# Fitting a nanobody to the side of a C2 domain

The surface this nanobody covers is a stretch of β-strands and adjoining loops, where aromatic and aliphatic side chains mix with lysine and arginine. It belongs to a C2 domain-containing protein from a legume of the IRL clade.

Target: MTRNGELKISLITARGFHNNDFIKDVNPYVIVKYTWAQTKVSRVSYAPTVYGTDPWWNDIFYFDTTNNCINVLQMKLYENATHKLIGIADIPLDSVFFVDSVPETDYQIFNDHGVYVGDIYVALAFTPHQED

Starting nanobody: QVQLVESGGGLVQAGGTLKLSCAASGSGFTPVYMAWYRQAPGKQRELVASIDGDGDTDYADSVKGRFTISKDNAENTLYLRMNSLKPEDTAVYYCKAYVLRGRPAEEYWGQGTQVTVSS

A model of the two together, with the target as the first chain:
């Protein structure tokens, strides 16, 4: 269900962590995996105020979709101080391959026990790069 | 400031074993993603294996079951154990790390180590 081209990922912010005492006071970073060969790492999140604020990045990542069948992007969020996993969000790509653009949308983050811990806000864009 | 130095390459017969090392040095070094890449003559550099911050690993299909990535956080060293080597594994092997030294995350590469597998 994939198309050859450039996938643009906008990692914007994450919210909902204030309801979880063990993730407050963190500046997470995100490892973004498209294929086994295409992995990117976000900056450490900004915290515009002291503890308890929602992390934000406004990071942009580009992936080449040529010759693969991947239709889910994985985002793994880690605490910067300890490098412990906060949670994982799976971003479906079928919509962006169909309509070329998905506006900022929230996706659920689940920890390694399957417990909901917050939402990550991501926008998607796709630019075909084959002319034929 | 961060330097990655690969070692352990060499010439080996098909079916043989090698263990590559990547020593990381530099003050404030905190690798949050590390990987081995390889580049054969005339080919693009390709990912071989990766390990992330919590120790989760991933492998290219062509090396699954033969290669094992690991890291020693106390020694800041990344390893690649390569078993059952084939001539098509011949390449320069590169160590890559993303390092958090503040913002933004910085990508570092080693100089590479040659692996040659003869038939």

All structures and binding effects here are computer predictions, not measurements. Numbering runs sequentially along each chain, without an antibody scheme. Every swap is in the nanobody, and each variant is built on and compared with the incumbent, the best design so far.

## 1. D54Y+Y98T

Asp54 lies in CDR2 and Tyr98 in CDR3. The starting design has no reliable pose, so neither has known partners. Predicted affinity decreases. The variant's placement is equally uncertain, leaving no contacts to explain why.

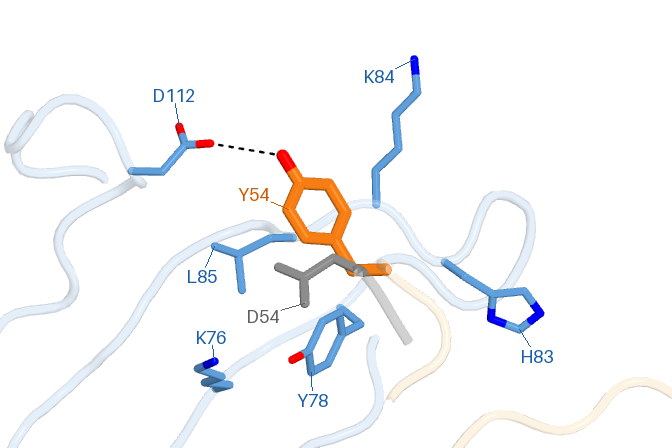
D54Y with target Lys76, Tyr78 and His83; in close-ups, old side chains are gray, new ones orange and target residues blue. These views use one predicted model apiece and draw its polar contacts as dashes; a bond that most other predictions lack is treated as absent in the text.

## 2. D52N+D54L

These swaps remove two negative charges from CDR2, again with no known partners. The variant is predicted to bind more weakly. Its pose remains unresolved, and the starting design stays the incumbent.

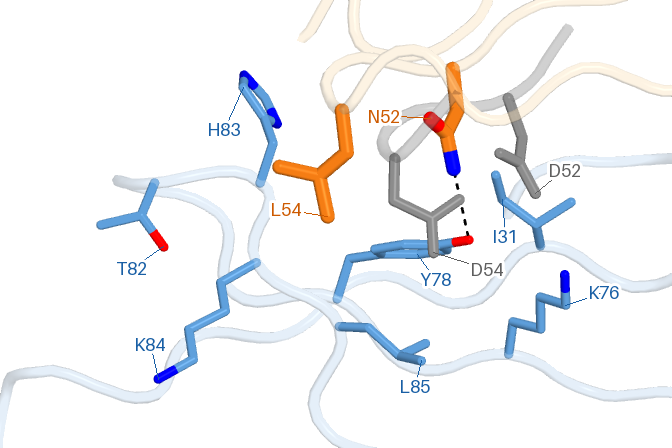
D52N+D54L with target Ile31, Lys76 and Tyr78.

## 3. P104G

Pro104, whose contacts are undefined, sits in CDR3. With glycine there, predicted affinity increases greatly, and the swap is kept. Gly104 merely grazes target Arg43, so the benefit probably comes from backbone freedom that lets the loop settle against the target.

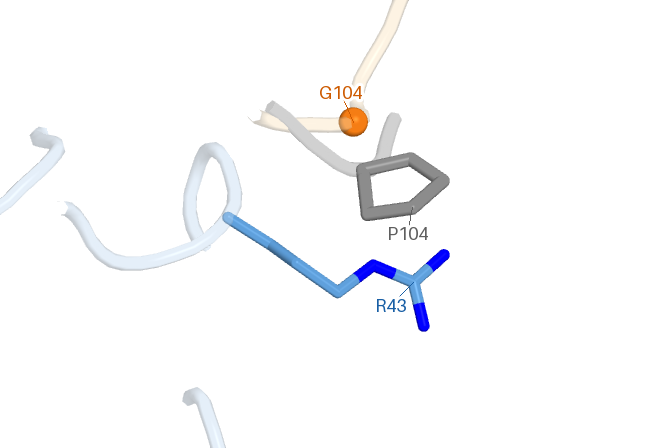
P104G with target Arg43.

## 4. G53P+A105S

Gly53 in CDR2 brushes target His83, while Ala105 in CDR3 rests on target Val41. This pair is predicted to bind far more tightly and becomes the incumbent. Pro53 lies against target Tyr29, Ile31 and Tyr78, and Ser105 hydrogen-bonds to the Val41 backbone. A rigid, nonpolar ring plausibly suits that hydrophobic patch, but either swap could supply the gain.

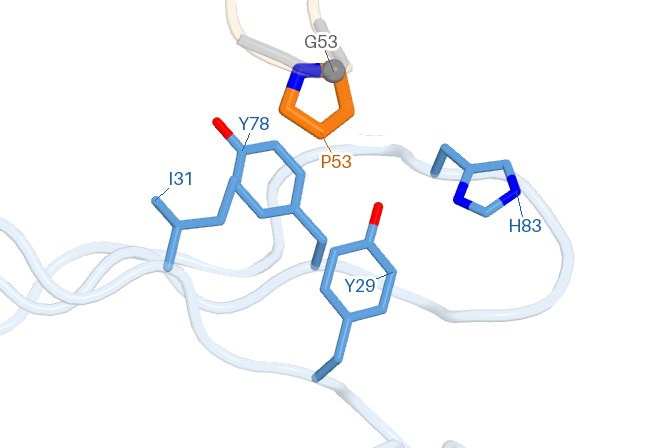
G53P with target Tyr29, Ile31, Tyr78 and His83.

## 5. Y33H

Tyr33 in CDR1 leans on target Thr39. Predicted affinity is essentially unchanged, and tyrosine stays. Histidine keeps the contact, suggesting that either ring will serve. A new salt bridge between nanobody Asp54 and target Lys76 brings no evident net benefit.

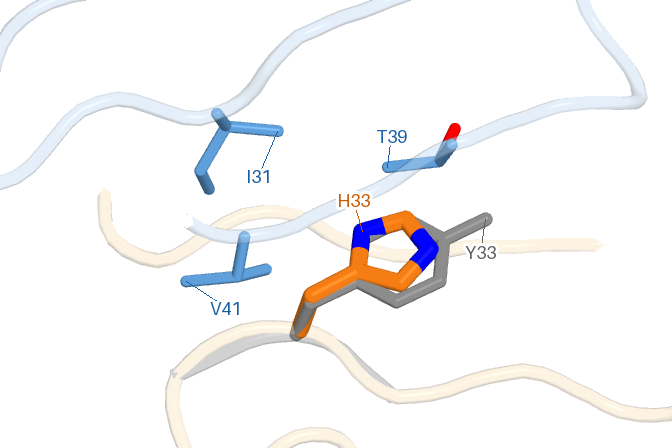
Y33H with target Ile31, Thr39 and Val41.

## 6. P53R+G104R

Arginines replace Pro53, on the target's Tyr29–Ile31–Tyr78 patch, and Gly104, beside target Arg43. Predicted affinity decreases sharply. Arg53 touches Tyr78 and His83 but leaves Tyr29 and Ile31, and Arg104 finds no stable partner. Nanobody Val32 gains target Val41, but Tyr37 loses a hydrogen bond to the target's Ala37 backbone, and Asp52 its salt bridge to target Lys33. Poorer packing and added positive charge on a basic surface may both contribute.

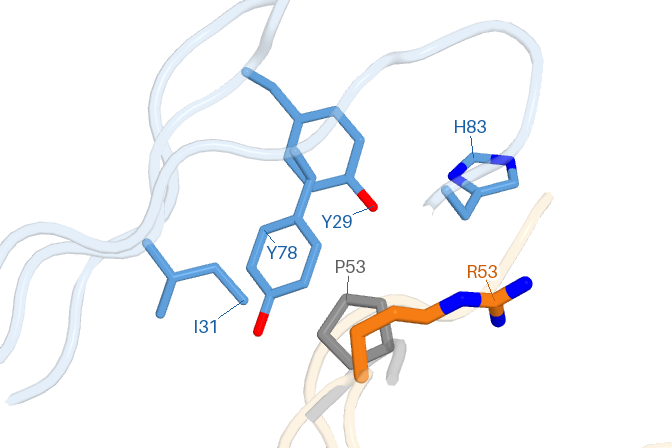
P53R with target Tyr29, Ile31, Tyr78 and His83.

## 7. Y98W

Tyr98 covers target Lys40 and Val41. The variant is predicted to bind about as tightly as the incumbent and is set aside. Tryptophan preserves both contacts and hydrogen-bonds to the target's Thr39 backbone, while nanobody Ser105 bonds to that of Ser42. Such bonds may simply replace ones made with water.

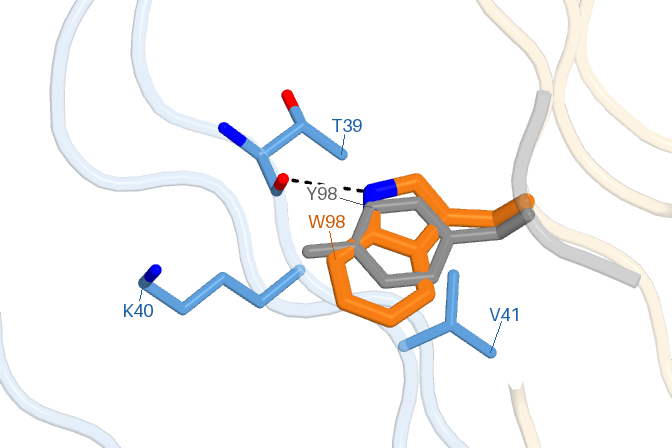
Y98W with target Thr39, Lys40 and Val41.

## 8. D52L+D58Y

In CDR2, Asp52 forms salt bridges with target Lys33 and Lys76, and Asp58 just reaches target Trp36. Predicted affinity increases, and both swaps are carried forward. Leu52 nestles against target Ile31 and Lys76, while Tyr58 meets Trp36, which nanobody Ala60 leaves. Nanobody Asp54 now pairs with Lys76, and Val32 reaches target Val41. The pair probably gains by burying nonpolar surface while a neighbor takes over the charge pairing.

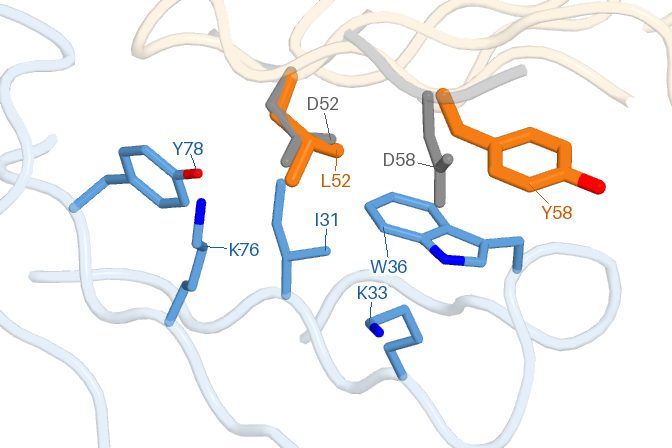
D52L+D58Y with target Ile31, Lys33, Trp36 and Lys76.

## 9. P53Y+D54W

Pro53 contacts target Ile31 and Tyr78. Asp54 pairs with Lys76 and both touches and hydrogen-bonds to Tyr78. With two aromatics in their place, predicted affinity holds steady, and the incumbent stands. Both rings move onto target His83, and Trp54 hydrogen-bonds to the backbone of Thr82 and His83. These contacts may offset the losses, which include those of nanobody Leu52 and Asp56 with Lys76, and the packing of Ser105 against Val41.

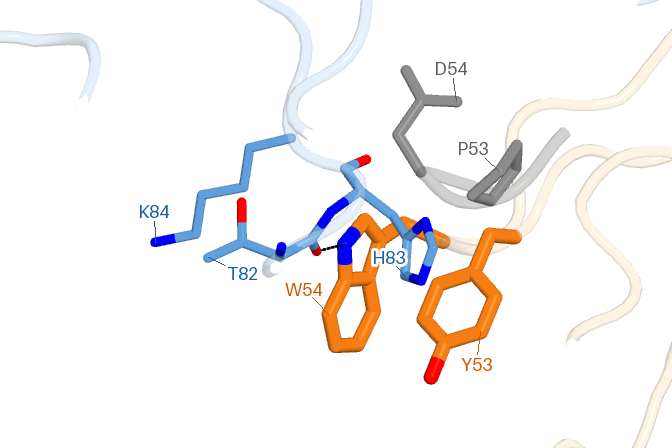
P53Y+D54W with target Thr82, His83 and Lys84, the old binder overlaid on the new pose.

## 10. V32L+P53I

Val32 in CDR1 spans target Tyr29 and Val41, and Pro53 sits on Ile31 and Tyr78. The variant is predicted to bind much more weakly. Leu32 loses Val41 and Ile53 trades Ile31 for His83, although nanobody Tyr33 gains a hydrogen bond to the target's Trp36 backbone. Both replacements are hydrophobic, so shape is the likely problem at one or both positions.

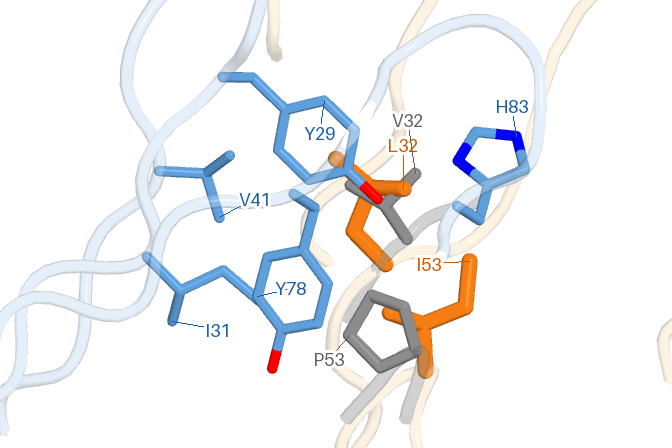
V32L+P53I with target Tyr29, Ile31, Val41, Tyr78 and His83.

## 11. L52Y

Leu52 lies against target Ile31 and Lys76. Tyrosine makes no appreciable difference to predicted affinity, so leucine remains. The ring keeps both partners and adds target Trp36, but nanobody Val32 and Ser105 no longer pack against Val41. Gains and losses appear to cancel.

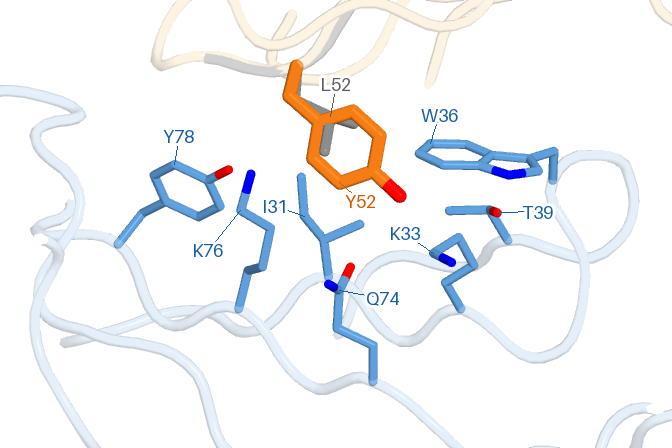
L52Y with target Ile31, Trp36 and Lys76.

## 12. L100Y+G104R

In CDR3, Leu100 touches target Tyr29 and Val44, and Gly104 skims Arg43. Predicted affinity decreases. Yet Tyr100 adds target Val41, Ser42 and Arg43, with a hydrogen bond to the Ser42 backbone, and nanobody Leu52 reaches Trp36. Arg104 again has no lasting partner. It could stiffen the loop or repel Arg43, though its effect cannot be separated from the tyrosine's.

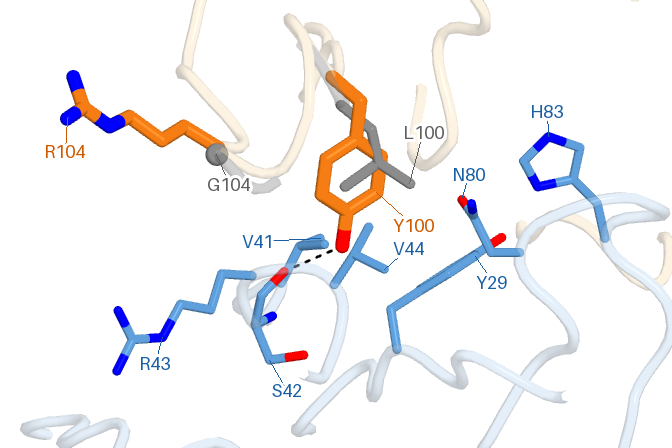
L100Y+G104R with target Tyr29, Val41, Ser42, Arg43 and Val44.

## 13. Y98I

Isoleucine replaces Tyr98, which lies over target Lys40 and Val41. Predicted binding stays level, and the swap is not adopted. Ile98 retains only Val41. Together with Y98W, this suggests that hydrophobic cover for Val41 matters more here than reaching Lys40.

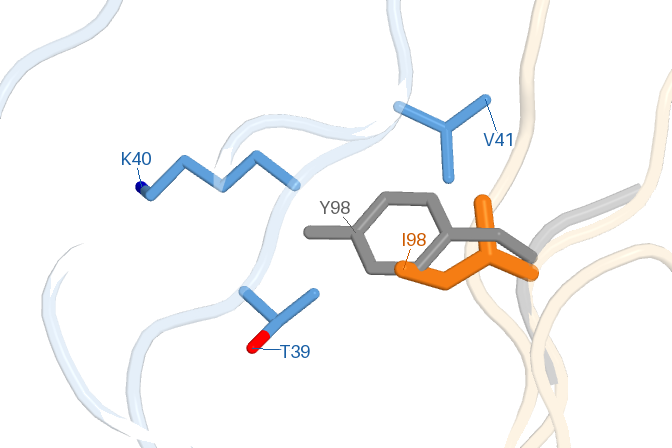
Y98I with target Thr39, Lys40 and Val41.

## 14. D54Y+R103K

Asp54 engages target Lys76 and Tyr78. Arg103 in CDR3 makes a backbone-to-backbone hydrogen bond with target Val44, bonds to the Ser45 backbone and lies against Tyr46. A large decrease in predicted affinity follows. Lys103 keeps only the Val44 bond, perhaps because it lacks arginine's flat guanidinium group. Tyr54 shifts to target Thr82, His83 and Lys84, while nanobody Leu52 loses Lys76 and Pro53 loses Ile31. Both loops are disturbed, so neither swap can be singled out.

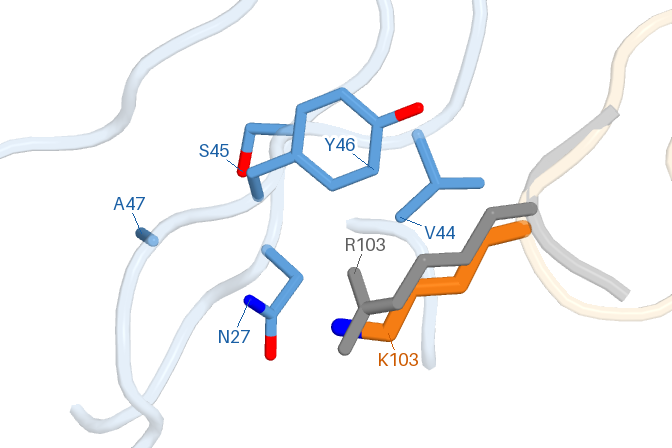
R103K with target Val44, Ser45 and Tyr46.

## 15. D54E+G102P

Asp54 is lengthened at its site by target Lys76 and Tyr78, and proline replaces Gly102, a CDR3 residue in glancing contact with target Val44. This variant is predicted to bind more weakly. Glu54 preserves the aspartate's interactions and Pro102 brushes Arg43 and Val44, but nanobody Arg103 loses its hold on Val44, Ser45 and Tyr46. Loop distortion by proline is the likelier cause.

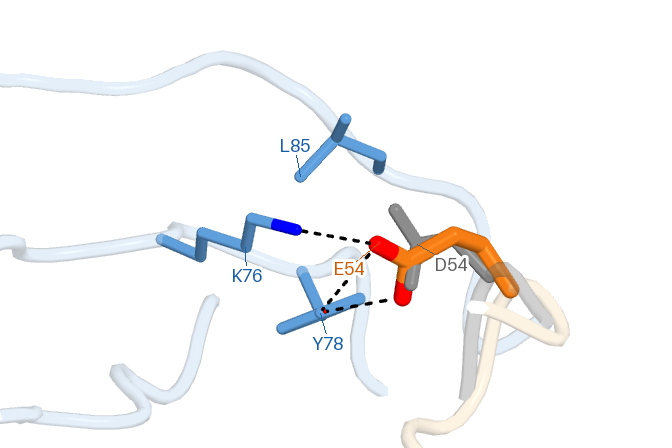
D54E with target Lys76, Tyr78 and Leu85.

## 16. L52Y+P53R

Leu52 contacts target Ile31 and Lys76, and Pro53 contacts Ile31 and Tyr78. Predicted affinity decreases. Tyr52 adds Tyr78, but Arg53 leaves the patch for His83, and the salt bridge from nanobody Asp54 to Lys76 breaks. Since L52Y alone is neutral, the arginine is probably responsible.

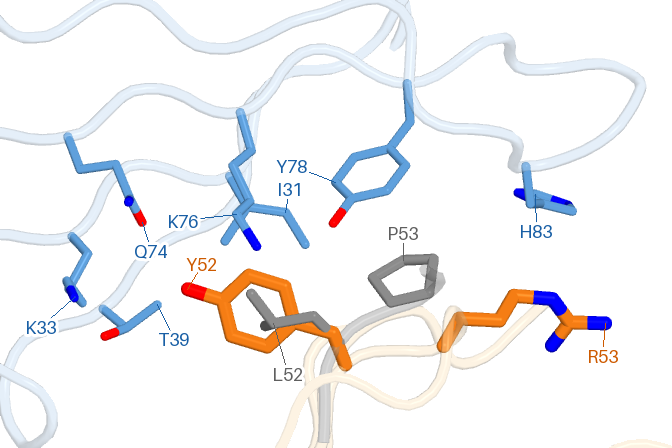
L52Y+P53R with target Ile31, Lys76, Tyr78 and His83.

## What the target asks of a binder

The best design is variant 8, carrying D52L, G53P, D58Y, P104G and A105S. It has a well-defined modelled interface and is predicted to bind far more tightly than the start.

Final nanobody: QVQLVESGGGLVQAGGTLKLSCAASGSGFTPVYMAWYRQAPGKQRELVASILPDGDTYYADSVKGRFTISKDNAENTLYLRMNSLKPEDTAVYYCKAYVLRGRGSEEYWGQGTQVTVSS

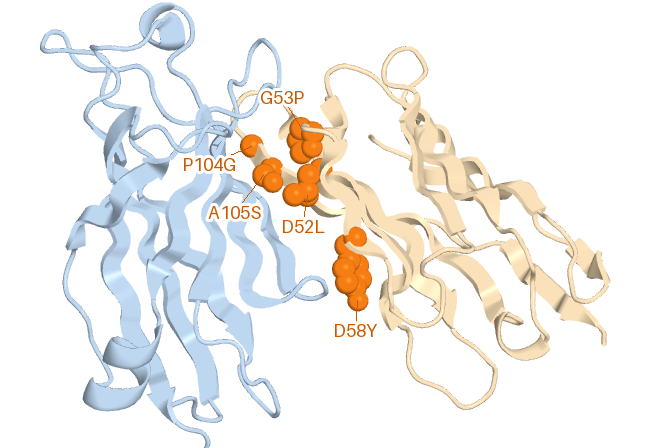
The final complex, with the target pale blue, the nanobody pale orange and changed side chains as orange spheres.

In CDR2, the predictions favor leucine or tyrosine at 52 against target Ile31, compact Pro53 against Ile31 and Tyr78, and Tyr58 on Trp36, which framework Leu47 also touches. Nanobody Asp54 and Asp56 pair with target Lys76, although aromatics at 53 and 54 together offer a comparable arrangement at His83.

In CDR1, Val32 fits target Tyr29 and Val41, and either tyrosine or histidine at 33 covers Thr39. In CDR3, the favored pattern is a hydrophobic residue at 98 over target Val41, Leu100 against Tyr29 and Val44, Arg103 along Val44 to Tyr46, and Ser105 bonded to the Val41 backbone, with flexible glycines at 102 and 104.

The predictions argue against proline at 104 and, on evidence from paired swaps, against arginine at 53 or 104, proline at 102, and the combinations V32L+P53I and D54Y+R103K. Extra contacts alone do not ensure higher predicted affinity.